Designing a minibinder against a bacterial winged helix protein

Our target is a bacterial winged helix DNA-binding domain-containing protein.

Target sequence: MPDLNKIIHQPARLKIMAMLNAMPIDADVDFVYLRDELKMTDGNLGSHLTKLEDANYLKQKKTFVGKKPRTYIRLTSKGRSHFETHVTLLKEILG

Starting binder sequence: SYEERLEALEGAARFSFKKKKALIRFIRETIERVKKDPNLLNFAGNMGSIYNYVEKQGDEELAMVTFEAFEDIVELGDREKVLEKLRYILRRLE

Co-folded model of the target and the binder:
């Protein structure tokens, strides 16, 4: 049995990946919206996003909307593929 | 005030789109959901996402129409006006 993806198989990061995978096609997702939906702090979400970005599973982009800085998040194709593989493995384990 | 409402609109945005085709698809989905969802407030964020795109493109008319649709949601609860404006925005972008 292949090992579960250690980066994705962590409660917070699994939730982050699942939520990003469900978003509208070709949409970048606002950090504050993601934080609020996941009920996480800025620091906690930020730390997990960094780990996922270091693995090349997602990208963060800082930009401006009006005068205010905004951070947007998007899965890479690698991130989406690795998440789908992870879900397949979980389904096989759970039967 | 106008400035407070504009900030609320911009802050409500949940998504950012780079491609016009992706925004068009999002608007079509929004129209269908607006027809069915009893809670119109669920779409305030959709107006923010649309507004930020069209404002960045420099389309002052569509930015104003989108701001008015946001007000139709948060101040009036007027589903038919929201649909009318979304259809107009869609026609302009297609």
């Amino acid at each position: 049995m292949p090992d579960l993806n250690k980066i994705i198989h962590q409660p917070a990061r699994l939730k982050i990946m699942a939520m990003l995978n469900a978003m509208p096609i070709d949409a970048d997702v606002d950090f504050v919206y993601l934080r609020d939906e996941l009920k996480m702090t800025d620091g906690n979400l930020g730390s997990h996003l960094t780990k996922l970005e270091d693995a090349n599973y997602l990208k963060q982009k800082k930009t401006f909307v009006g005068k205010k800085p905004r951070t947007y998040i998007r899965l890479t194709s690698k991130g989406r593929s690795h998440f789908e593989t992870h879900v397949t493995l979980l389904k096989e384990i759970l039967g | 005030s106008y400035e407070e409402r504009l900030e609320a609109l911009e802050g409500a945005a949940r998504f950012s789109f780079k491609k016009k085709k992706a925004l068009i698809r999002f608007i079509r989905e929004t129209i269908e959901r607006v027809k069915k969802d009893p809670n119109l407030l669920n779409f305030a964020g959709n107006m923010g996402s649309i507004y930020n795109y069209v404002e960045k493109q420099g389309d002052e008319e569509l930015a104003m129409v989108t701001f008015e649709a946001f007000e139709d949601i948060v101040e009036l609860g007027d589903r038919e006006k929201v649909l009318e404006k979304l259809r107009y925005i869609l026609r302009r972008l297609e």

Every structure and outcome here is a computer's prediction, not something measured in a lab.

Trial 1 is A13→S, at a binder loop residue whose backbone hydrogen bonds to the target's R70. The predicted call: no real difference. Serine makes the same bond, presumably because a backbone contact asks little of the side chain. The starting design remains the parent sequence, our best so far.

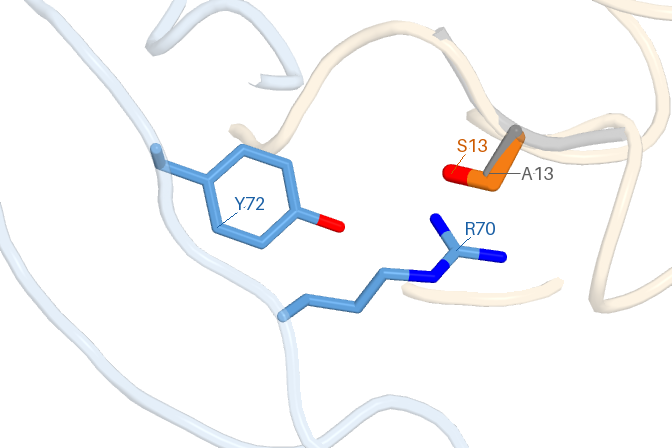
A13→S near the target's R70 and Y72, with the old side chain gray, the new one orange and target residues blue. Each close-up shows one of several predicted models, with close polar atoms joined by dashes; some don't hold up in repeat predictions, and the text doesn't count them.

In trial 2, the binder is changed by E10→W, in its first helix, where the glutamate's backbone also bonds to the target's R70. What follows for predicted binding is impairment. The binder no longer has a reliable placement on the target. Perhaps the bulky ring does not fit here, and we keep the glutamate.

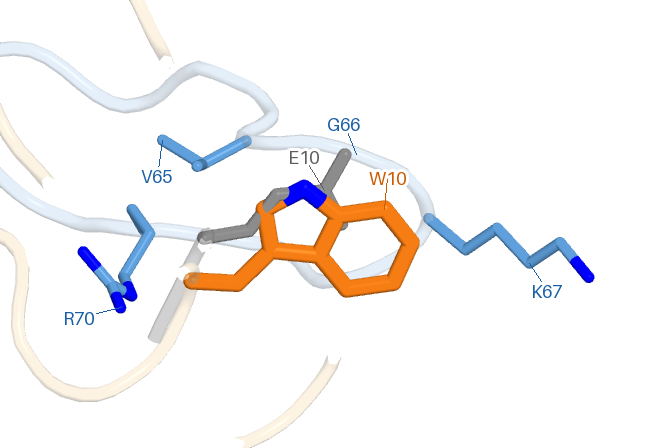
E10→W with the target's V65, G66, K67 and R70.

Trial 3 is F15→L + R25→N + N52→K. F15, on the binder's strand, rests against the target's M23, P24, A27, V29 and Y33. R25, in the second helix, forms a salt bridge with target D26, and N52, in the third, grazes target V65. Following these swaps, the target is expected to be bound worse than by the parent sequence. No convincing complex emerges. Shrinking the well-packed phenylalanine is one suspect, but we cannot separate the swaps, and all are dropped.

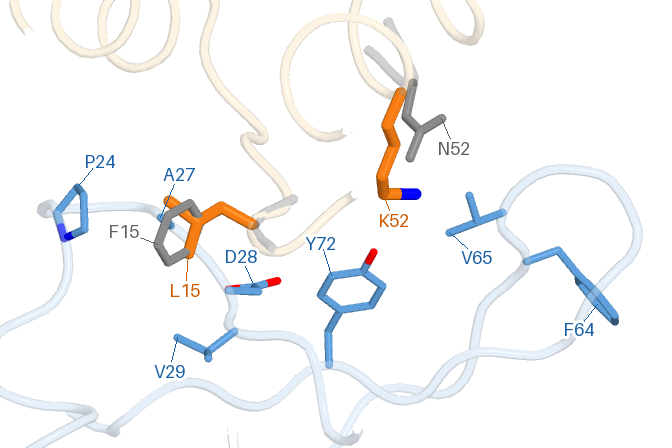
F15→L and N52→K with the target's P24, A27, D28, V29, F64, V65 and Y72.

Trial 4 is N52→L alone, replacing the asparagine that just brushes the target's V65. I'd call it a predicted winner for binding. Leucine packs against V65, and binder F17 gains contact with target P24. A nonpolar side chain probably suits that valine better than a polar amide does. This design becomes the parent sequence.

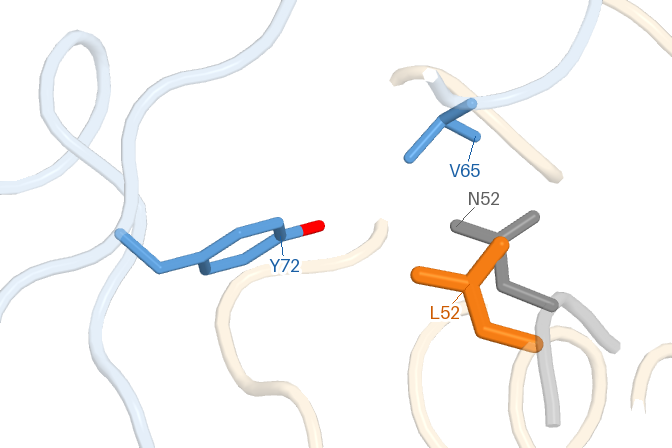
N52→L with the target's V65 and Y72.

For trial 5 we log E10→Q, at a glutamate that now leans on the target's V65 while its backbone bonds to R70. Predicted affinity is about the same. Glutamine preserves both contacts, and binder A13 regains its backbone bond to R70. The negative charge seems dispensable when the shape is similar. The parent sequence stays as it is.

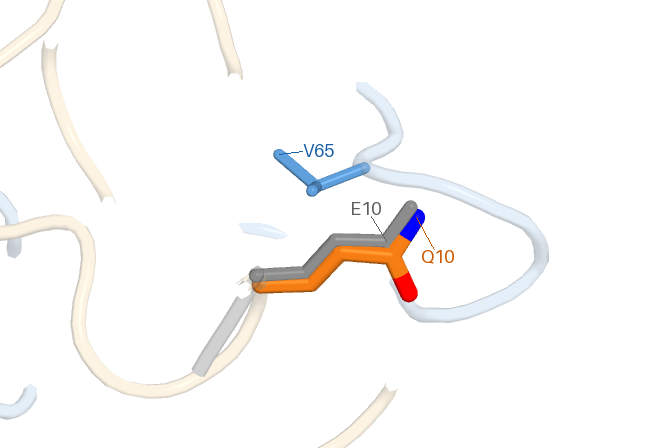
E10→Q beside the target's V65.

Trial 6 is K19→S, in the loop after the binder's strand, where the lysine has no lasting contact with the target. The predicted call: much worse. The binding arrangement becomes uncertain, which the contacts do not explain. We leave K19 in place.

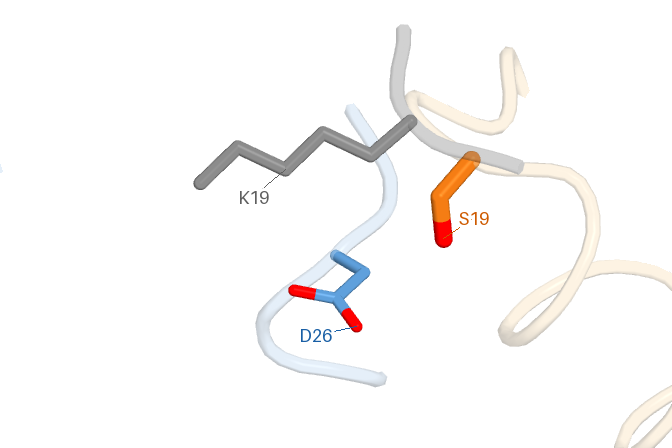
K19→S near the target's D26.

In trial 7, the binder is changed by K18→R + K19→S + A22→G. K18, in the same loop, sits near the target's positively charged K61 and R74. K19 has no steady partner, and A22, in the second helix, skims target I25 and D26. What follows is a large enhancement of predicted binding.

R18 packs against the target's D26, D28 and R74, forms salt bridges with both aspartates, and makes a backbone-to-backbone hydrogen bond with D26. S19 touches and hydrogen bonds to D26 too, while G22 still only skims the surface. Binder A13 recovers its bond to target R70. Engaging the acidic pair plausibly outweighs the remaining repulsion from R74. Notice that K19→S alone did badly, so its effect appears to depend on its neighbors. No single swap gets the credit, and all three enter the parent sequence.

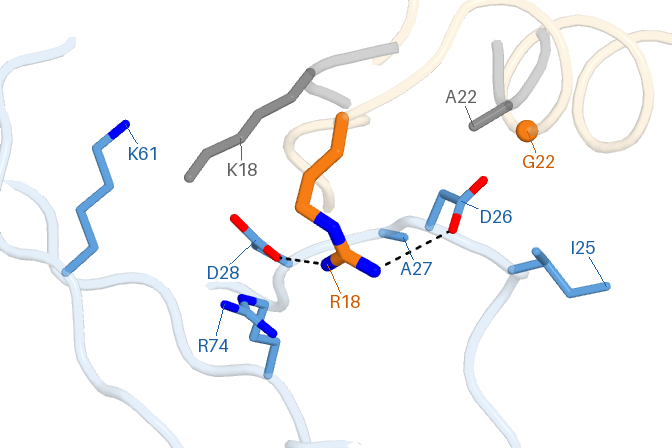
K18→R and A22→G with the target's I25, D26, A27, D28, K61 and R74.

Trial 8 takes us along the binder's strand with R14→A + F15→Y + S16→N. The backbones of R14 and S16 pair with the target's D30 and D28, and the two residues lie against target Y33 and Y72, respectively. F15 fills the patch running from target M23 to Y33. Following these swaps, the target should be bound far worse, by prediction, than by the parent sequence.

Most contacts survive, and binder R18 and R25 even gain bonds to target I25 and D26, but Y15 loses Y33. Its hydroxyl may sit poorly in a largely nonpolar patch, though the contacts hardly explain so large a drop and any of the swaps could contribute. None is kept.

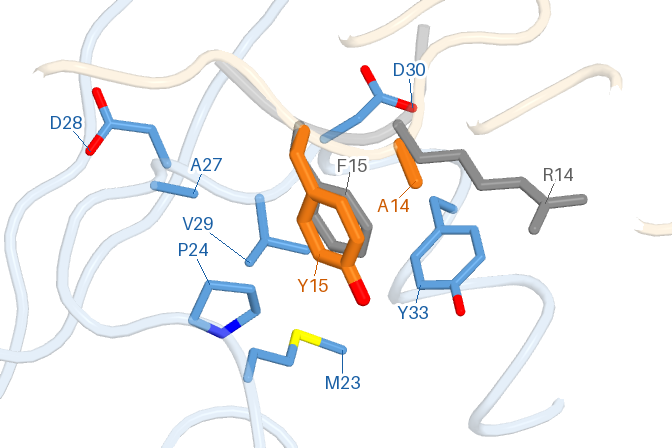
F15→Y and R14→A with the target's M23, P24, A27, D28, V29, D30 and Y33.

Trial 9 is S16→I, at the serine that pairs with the target's D28 backbone and touches Y72. I'd call it neutral for predicted binding. Isoleucine retains both contacts. Strand pairing probably matters more here than the side chain, and the parent sequence keeps its serine.

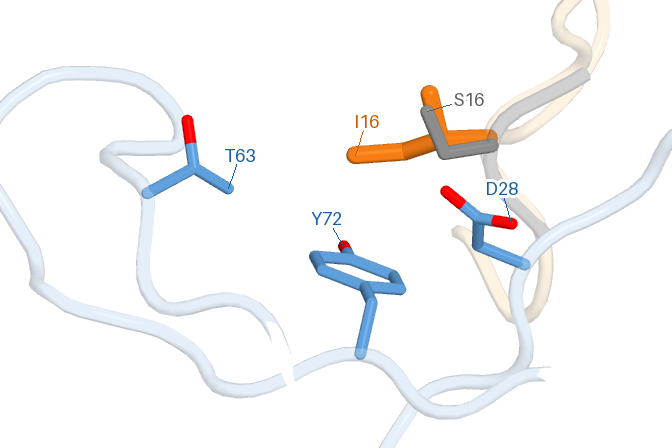
S16→I with the target's D28, T63 and Y72.

For trial 10 we log G22→A + L23→F + R25→E, all in the binder's second helix. G22 lightly touches the target's I25 and D26, L23 has no regular target contact, and R25 now rests on I25. Predicted affinity is sharply worsened.

A22 only grazes D26, and neither F23 nor E25 holds on to the target. The strand suffers too: binder F15 loses target P24 and A27, and F17 loses P24. Added bulk might shift the helix, or the glutamate might be repelled by D26. We discard all three swaps.

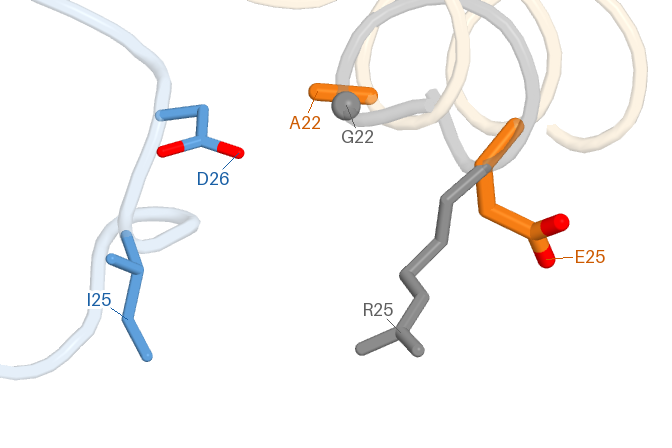
G22→A and R25→E with the target's I25 and D26.

Trial 11 is E10→Q + G11→D, in the first helix. E10 has its contacts with the target's V65 and R70, while G11 only brushes R70. The predicted call: better. Q10 keeps the glutamate's contacts, D11 forms a salt bridge with target K68, and binder E7 now packs and pairs its charge with that same lysine. Since E10→Q was neutral earlier, the aspartate is the likelier contributor, but we have not seen it alone. Both swaps join the parent sequence.

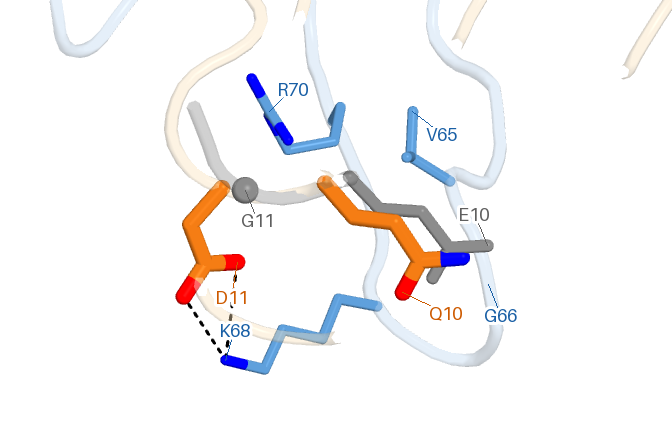
E10→Q and G11→D with the target's V65, G66, K68 and R70.

In trial 12, the binder is changed by F26→Y, where a ring in the second helix lies against the target's P24. What follows for predicted binding is essentially no net effect. Tyrosine packs on the proline too, so the ring seems to supply the contact, with the hydroxyl adding no new bond. The parent sequence is unchanged.

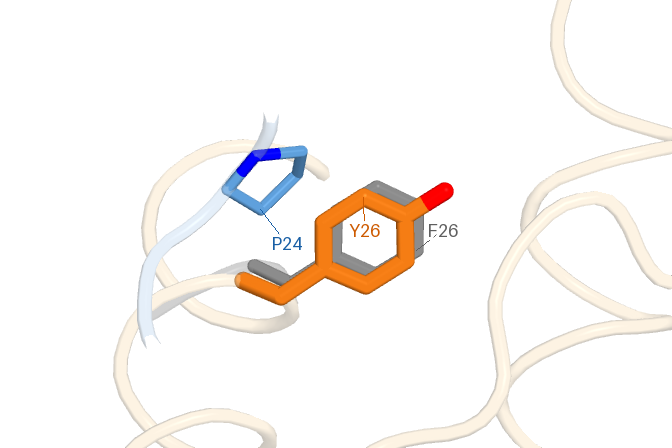
F26→Y beside the target's P24.

Trial 13 is E7→W + A13→M. E7, in the first helix, packs against the target's K68 and forms a salt bridge with it, and A13 bonds to R70 through its backbone. Following these swaps, the target is expected to be bound much worse than by the parent sequence.

W7 scarcely reaches K68. M13 keeps the backbone bond and adds packing on target V65, and binder D11 gains a salt bridge to R70, yet these gains do not compensate. The lost charge pair at position 7 is a plausible cause, as is crowding by methionine. Neither swap goes forward.

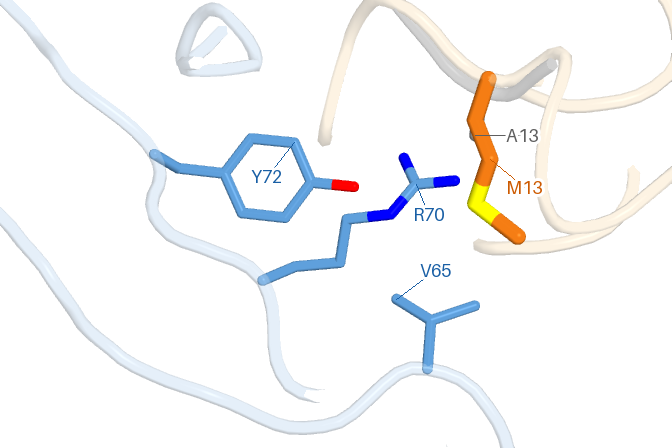
A13→M with the target's V65, R70 and Y72.

Trial 14 combines A13→S + F26→Y, at the alanine whose backbone bonds to the target's R70 and the phenylalanine resting on P24. I'd call this pair a predicted winner. Y26 stays on P24, and the hydrogen bond to R70 now appears to use the side chain of S13. Each swap was neutral alone, although serine was tried in an earlier background. Its hydroxyl may be better placed now, or the two swaps may help together. Both enter the parent sequence.

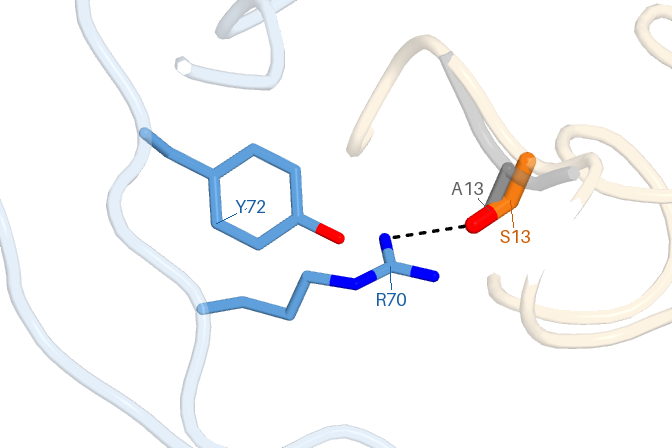
A13→S with the target's R70 and Y72.

For trial 15 we log E7→Y + D11→Y, replacing the two first-helix acids that form salt bridges with the target's K68. Predicted affinity is worsened. Y7 has no consistent target contact, and Y11 only skims K68 and R70. Aromatic bulk is apparently a poor substitute for negative charge beside this lysine, so we keep both acids.

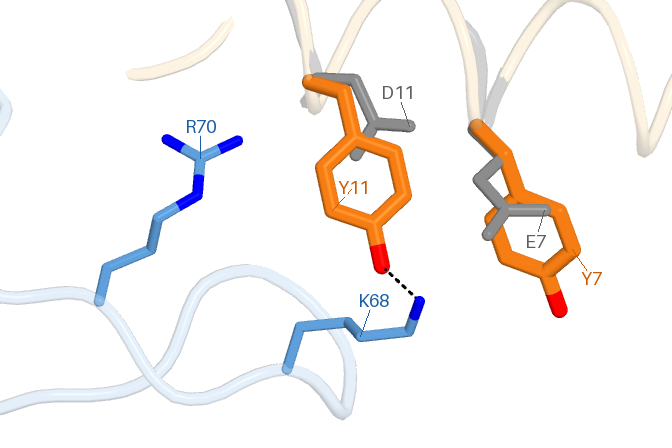
D11→Y and E7→Y with the target's K68 and R70.

Trial 16 is R18→D. This loop arginine forms salt bridges with the target's D26 and D28, bonds to the D26 backbone, and packs against R74. The predicted call: far worse. Aspartate keeps the backbone bond and packing on D26, and even gains a salt bridge with R74. But it loses both bridges to the target's acids and puts a negative charge beside D26. Matching the acidic pair evidently counts for more than matching R74, and arginine stays.

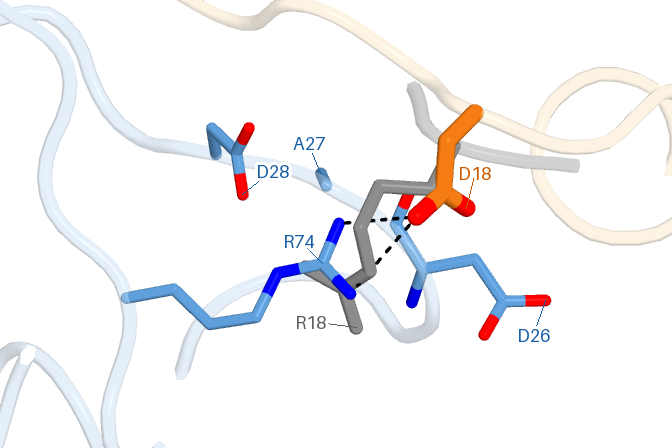
R18→D with the target's D26, A27, D28 and R74.

In trial 17, the binder is changed by R18→P, at the same arginine spanning the target's D26 and D28. What follows is a severe impairment of predicted binding. Proline hardly touches either aspartate, and it has neither a charge nor a backbone NH to offer them. Binder S19 lets go of D26 and F17 loses target P24, although binder R25 picks up a salt bridge with D26. Losing arginine's bridges is the likely cost shared with R18→D, perhaps compounded here by a distorted loop. The swap is dropped.

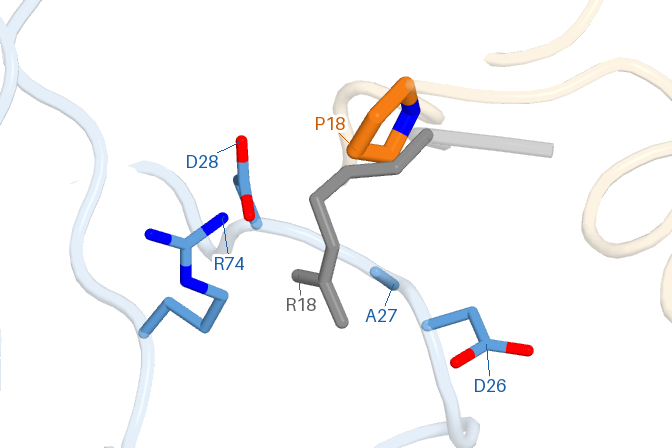
R18→P with the target's D26, A27, D28 and R74.

The best design overall is the one from trial 14, carrying E10→Q + G11→D + A13→S + K18→R + K19→S + A22→G + F26→Y + N52→L. It is predicted to bind far better than the starting design, with a confidently modelled interface.

Final binder sequence: SYEERLEALQDASRFSFRSKKGLIRYIRETIERVKKDPNLLNFAGNMGSIYLYVEKQGDEELAMVTFEAFEDIVELGDREKVLEKLRYILRRLE

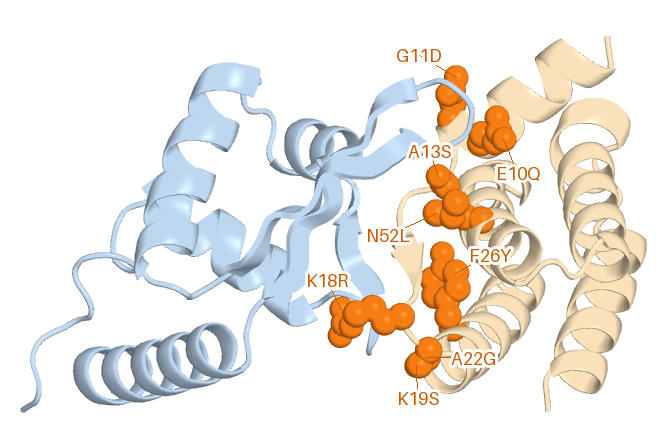
The whole final complex, with the target pale blue, the binder pale orange and side chains that differ from the start as orange spheres.

So what does this target want? The predictions favor a binder whose backbone at positions 14, 16 and 18 pairs with the target's D30, D28 and D26. Position 16 accepts serine or isoleucine. F15 covers the target's M23, P24, A27, V29 and Y33, and both designs replacing it fared worse, though each carried other swaps. Binder F17 and an aromatic ring at 26 add packing on target P24, and binder R25 rests on target I25.

At the target's acidic D26 and D28, the predictions favor arginine at binder position 18, accompanied by S19 and G22. At the target's basic K68, they favor acids at binder positions 7 and 11. Around target V65 and R70, they favor nonpolar leucine at binder position 52, glutamine or glutamate at 10, and a small residue at 13, with serine best in the company of Y26.

They argue against aspartate or proline at binder position 18, tryptophan at 10, aromatic rings in place of the acids at 7 and 11, and serine at 19 without its accompanying swaps.